The target is a sulfurtransferase from Gammaproteobacteria. Its binding site is largely helical, with aromatic side chains set among acidic and basic ones. The binder is a nanobody with three binding loops, CDR1 to CDR3.

Target sequence: MPAESRIETLQTDEEGFLLDPADWDRELAEEIARTENIEMTPDHWLVVDFVREYYEMRHSVPENRTLLRYLKERLGEEKATRKRLHALFPYGYGRQACKIAGMRKPRKLMLDV

Starting design: EVQLLESGGGEVQPGGSLRLSCAASGFVSDNDFMSWYRQAPGKQREWVSIIEPDDSTEYAESVKGRFTISRDNAKNTLYLQMSSLRAEDTAVYYCARLVIWRESSGYYRSKVYWGQGTLVTVKP

Residues are numbered sequentially along each chain, not by an antibody scheme. All structures, and all judgments of whether a substitution strengthens, weakens or preserves binding, are computed rather than measured. Each trial modifies the working design, the best variant so far, and is compared with it.

## Trial 1: I50M and R109K

Following I50M and R109K, predicted binding is reduced. In the start, binder I50 rests against target Y54 and R58, and binder R109 forms a salt bridge with target D49. The variant has no reliable modelled placement, so contacts cannot explain the loss. Both substitutions are dropped.

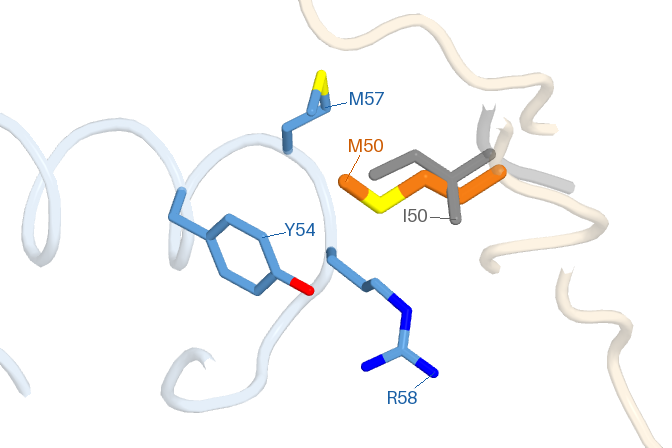
I50M beside target Y54, M57 and R58, with the old side chain gray, the new one orange and target residues blue. Dashes in these pictures mark polar contacts in a single prediction; the text follows the consensus of the predictions, so the two can differ.

## Trial 2: Y108F and V112L

Y108F and V112L are expected to lower affinity sharply. In CDR3, Y108 lies against target L46 and R74, and V112 against target E53 and E56. Losing a hydroxyl or adding bulk might disturb this fit, but the variant cannot be placed with confidence. The start remains the working design.

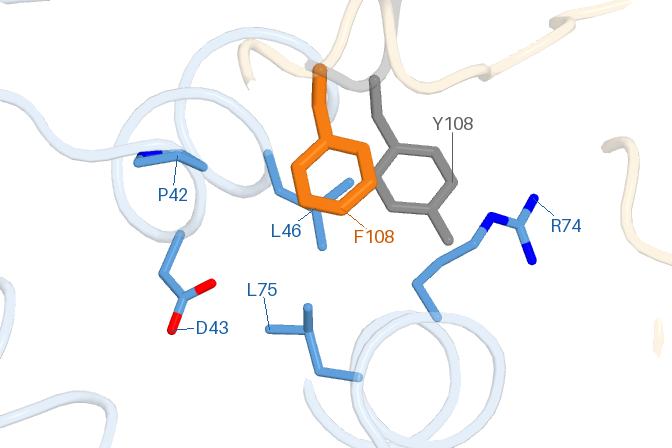
Y108F with target P42, L46 and R74.

## Trial 3: N31K and E58Y

With N31K and E58Y, predicted binding goes up greatly. In CDR1, lysine turns a hydrogen bond to target E73 into a salt bridge. In CDR2, E58 pairs with target R58 but sits near the negative target E63. Tyrosine packs against that arginine instead, plausibly relieving repulsion. Neither substitution can be credited alone, and both are carried forward.

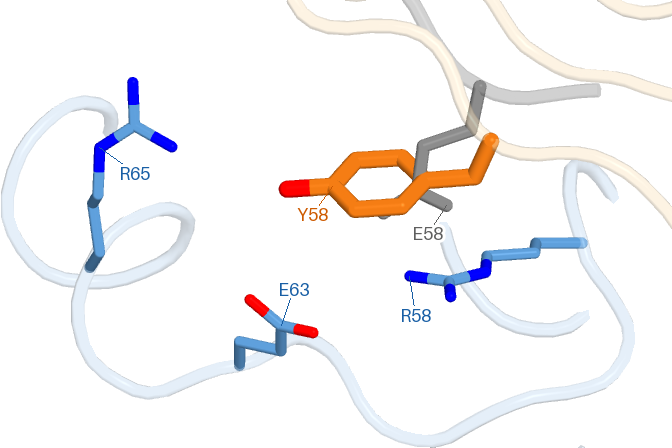
E58Y with target R58, E63 and R65.

## Trial 4: K31G and Y58R

If K31G and Y58R are made, the binder is predicted to bind far worse. Glycine removes the side chain that pairs with target E73, and arginine brings positive charge toward target R58. Either could hurt, though no dependable pose confirms it. Neither is kept.

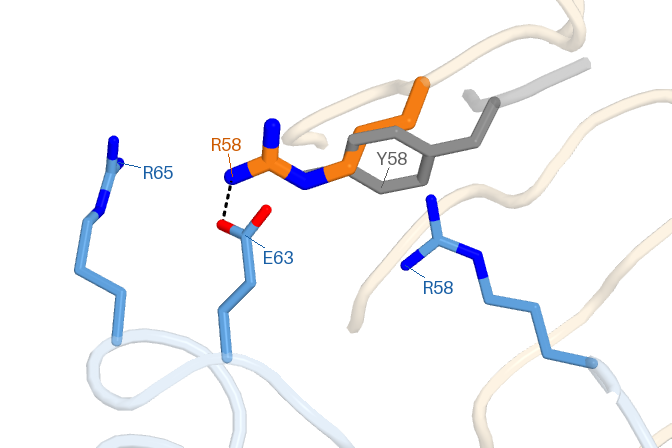
Binder Y58R with target R58, E63 and R65.

## Trial 5: Y58W and R97A

After Y58W and R97A, modelled binding is much reduced. Binder Y58 leans on target R58, whereas R97 in CDR3 only grazes target M57. Tryptophan may be too large, or R97 may support its own loop; the uncertain structure leaves this open. The working design stands.

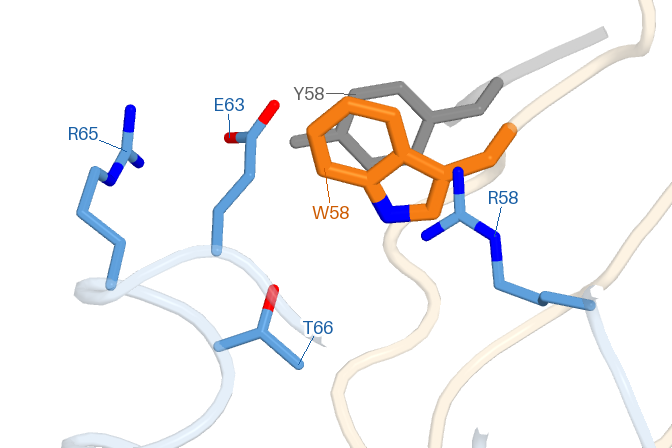
Y58W with target R58, E63, R65 and T66.

## Trial 6: Y58W and V112K

Y58W and V112K are expected to cost a great deal of affinity. Lysine replaces a compact valine lying against target E56 and M57, and no credible placement emerges. Both variants carrying Y58W fare badly, which casts suspicion on tryptophan without isolating it. The pair is discarded.

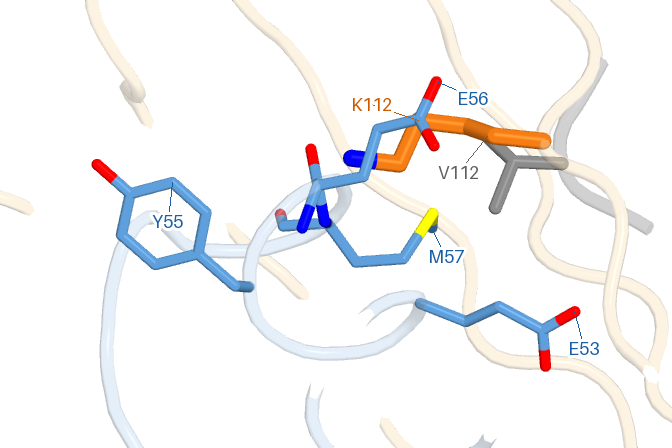
V112K with target E53, E56 and M57, the variant laid onto the earlier design's pose.

## Trial 7: S110P

With S110P, computed binding goes up. Serine in CDR3 hydrogen-bonds to target E53, while proline packs against target D49 and E53. Nearby, binder Y107 gains a hydrogen bond to the backbone of target W45, although binder W114 loses its bond to target E56. Proline restricts the backbone and may hold the loop in a suitable shape. It joins the working design.

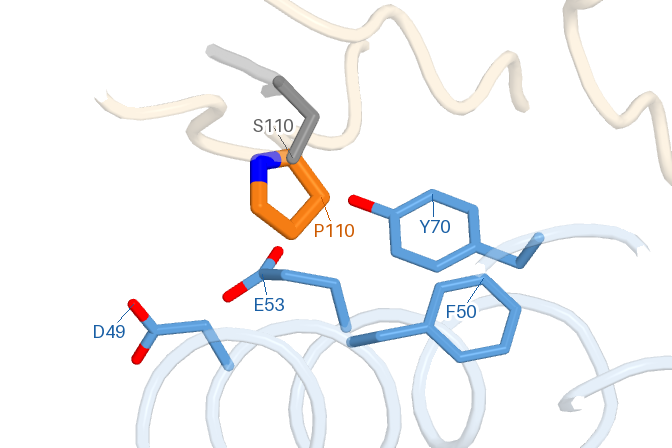
S110P with target D49, F50, E53 and Y70.

## Trial 8: F33G and Y107N

Given F33G and Y107N, the binder is expected to bind far worse. F33 in CDR1 nestles against target F50, Y54 and T66, and Y107 in CDR3 engages target W45 and D49. Glycine probably leaves a gap in the aromatic patch, but the variant's pose is unreliable and the effects are not separated. Both are rejected.

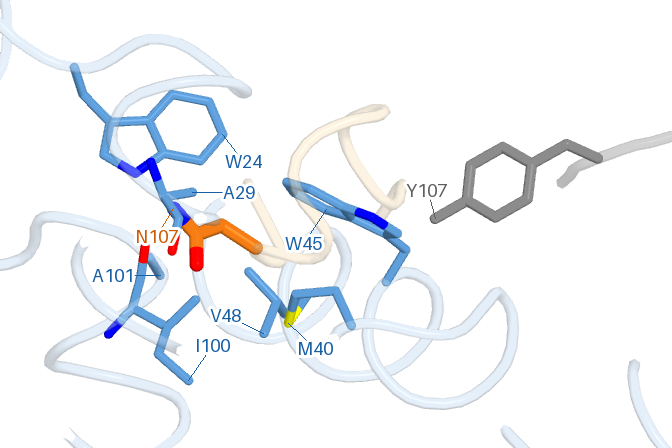
Y107N with target W24, M40 and W45, the variant laid onto the earlier design's pose.

## Trial 9: I100T and K111R

Following I100T and K111R, predicted binding is enhanced. I100 in CDR3 touches target Y70 and R74; threonine keeps the Y70 contact and adds a hydrogen bond to it. Binder residue 111 only brushes target E53 before and after, and binder W114 regains its bond to target E56. The new hydroxyl is a plausible contributor, although it is not tested alone. Both substitutions are kept.

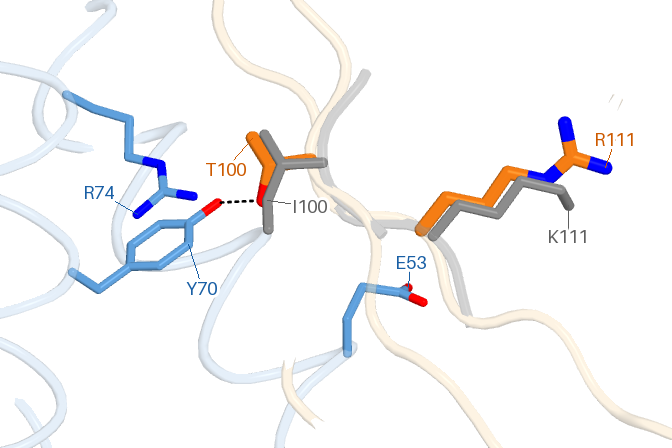
I100T and K111R with target E53, Y70 and R74.

## Trial 10: Y107D and P110V

Y107D and P110V are expected to leave affinity about intact. Aspartate gives up the tyrosine's contacts with target W45, L46 and D49, and binder R109 loses its salt bridge. Valine still touches target D49 and E53, and new contacts from binder Y108 to target L46 and the R74 backbone may compensate. The working design is unchanged.

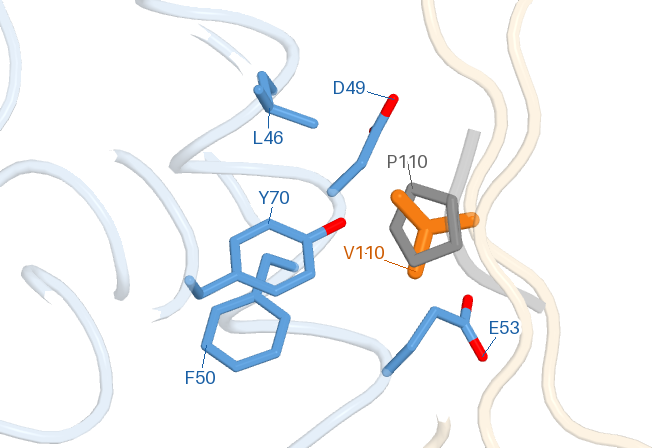
P110V with target D49, F50 and E53.

## Trial 11: Y107F and Y108R

With Y107F and Y108R, modelled binding goes down. Binder residue 107 loses its hydrogen bonds and shifts to target E73 and R74. Residue 108 trades packing on target R74 for a backbone hydrogen bond, and binder T100 loses its bond to target Y70. This suggests a less favorable arrangement of CDR3, and the pair is dropped.

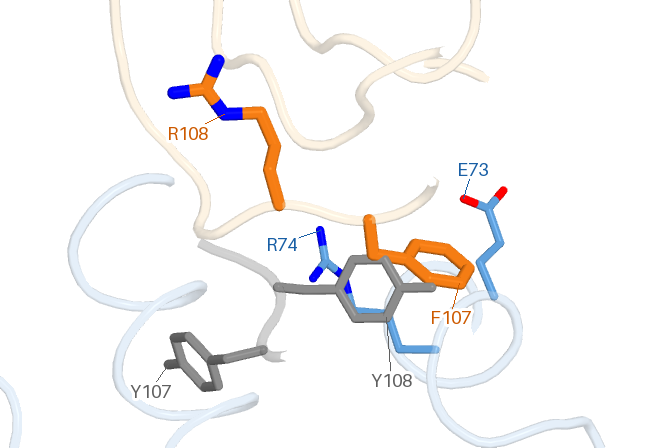
Y107F and Y108R with target E73 and R74, the old binder laid onto the new pose.

## Trial 12: R109W

If R109W is made, the binder is predicted to bind worse. Tryptophan removes a like-charge encounter with target R26 and packs against it, but forfeits the salt bridge to target D49. Binder P110 also loses contact with target F50. Trial 10 loses both interactions without evident cost, so they cannot fully explain this result. Arginine stays.

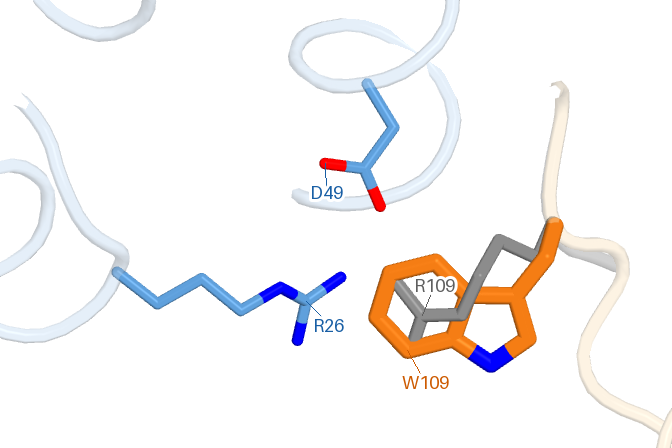
R109W with target R26 and D49.

## Trial 13: Y107D

Following Y107D alone, predicted binding is essentially unaltered. Aspartate merely skims target P42, while binder Y108 again picks up target L46 and the R74 backbone. The many contacts of Y107 thus appear replaceable, which makes F33G the likelier cause of the loss in trial 8. The working design retains Y107.

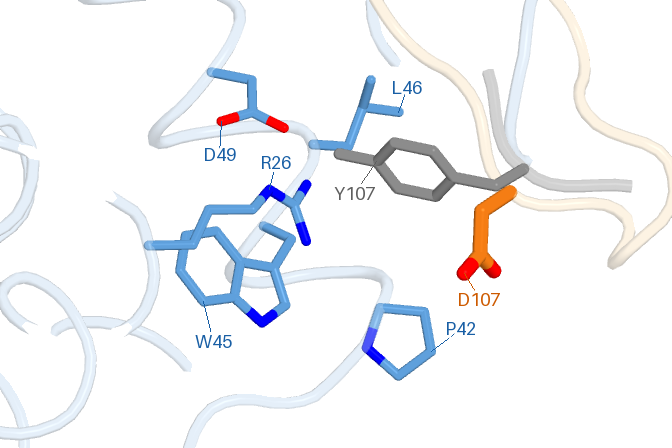
Y107D with target P42, W45, L46 and D49.

## Trial 14: F33L and S56D

F33L and S56D are expected to leave affinity roughly where it is. Leucine keeps contact with target F50 and Y54 but loses T66 and Y70. In CDR2, aspartate replaces a hydrogen bond to target R65 with salt bridges to R65 and R69. The effects may cancel, or both may be small. Neither is adopted.

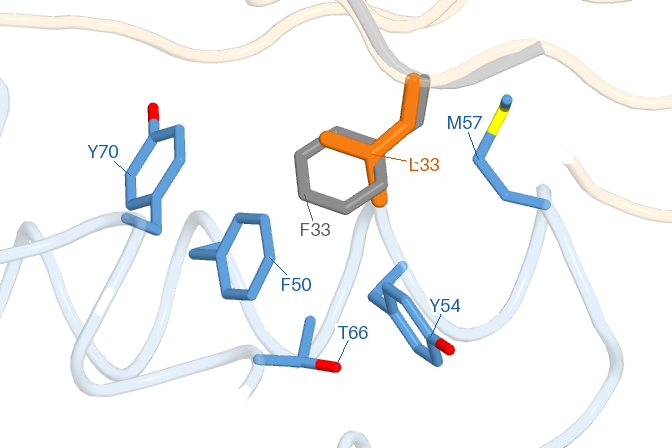
F33L with target F50, Y54, T66 and Y70.

## Trial 15: E52M and P110Y

With E52M and P110Y, computed binding falls steeply. E52 in CDR2 hydrogen-bonds to target Y54 and T66, a role that suits methionine poorly. Tyrosine may also crowd the spot where proline meets target D49, F50 and E53. Without a trustworthy pose, both ideas remain conjecture, and the pair is set aside.

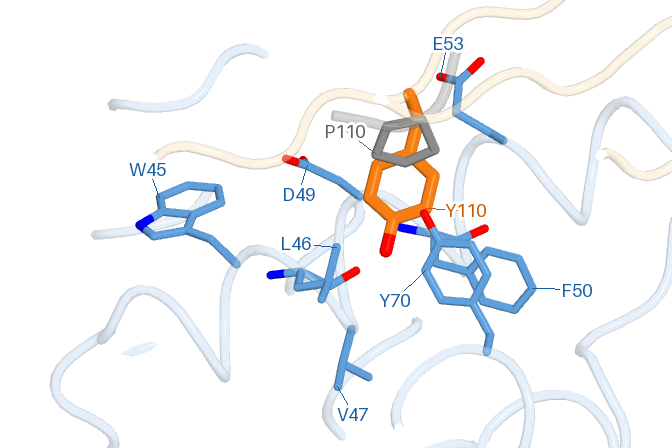
P110Y with target D49, F50 and E53, the variant laid onto the earlier design's pose.

## Trial 16: E52R and P110Y

If E52R and P110Y are made, the binder is predicted to bind far worse. It settles in a different pose, with binder R52 at target H86 and P90, and binder Y110 among target E15, F17, R95 and K99. At the original site, arginine might be repelled by target R65 and R69, though P110Y, shared with trial 15, could account for both losses. Neither is kept.

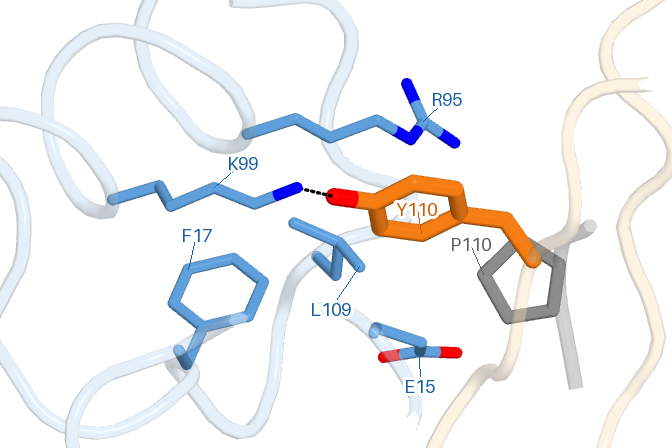
P110Y with target E15, F17, R95 and K99, the old binder laid onto the new pose.

## What the predictions favor

The best design carries N31K, E58Y, I100T, S110P and K111R. It is predicted to bind far better than the start, with a confidently modelled interface.

Final design: EVQLLESGGGEVQPGGSLRLSCAASGFVSDKDFMSWYRQAPGKQREWVSIIEPDDSTYYAESVKGRFTISRDNAKNTLYLQMSSLRAEDTAVYYCARLVTWRESSGYYRPRVYWGQGTLVTVKP

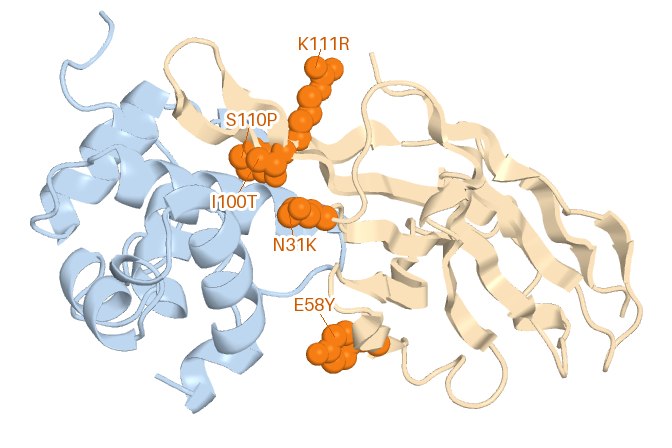
The final complex, with the target pale blue, the binder pale orange and side chains that differ from the start as orange spheres.

The predictions favor a hydrophobic center, where binder F33, I50 and L98 cover target F50, Y54 and M57, flanked by framework Y37 and W47. Around it they favor matched polar groups: binder E52 bonding to target Y54 and T66, binder D54 facing target R65 and R69, lysine at 31 beside target E73, and threonine at 100 beside target Y70. Neutral tyrosine at binder 58 suits the mixed charges of target R58 and E63. Most of these preferences rest on paired substitutions or on contacts alone.

Single substitutions support proline over serine at binder 110 and arginine over tryptophan at 109, while 107 tolerates aspartate. Less certainly, the paired trials argue against glycine at binder 31 or 33, methionine or arginine at 52, arginine or tryptophan at 58, replacing Y108, tyrosine at 110, and side chains larger than valine at 112.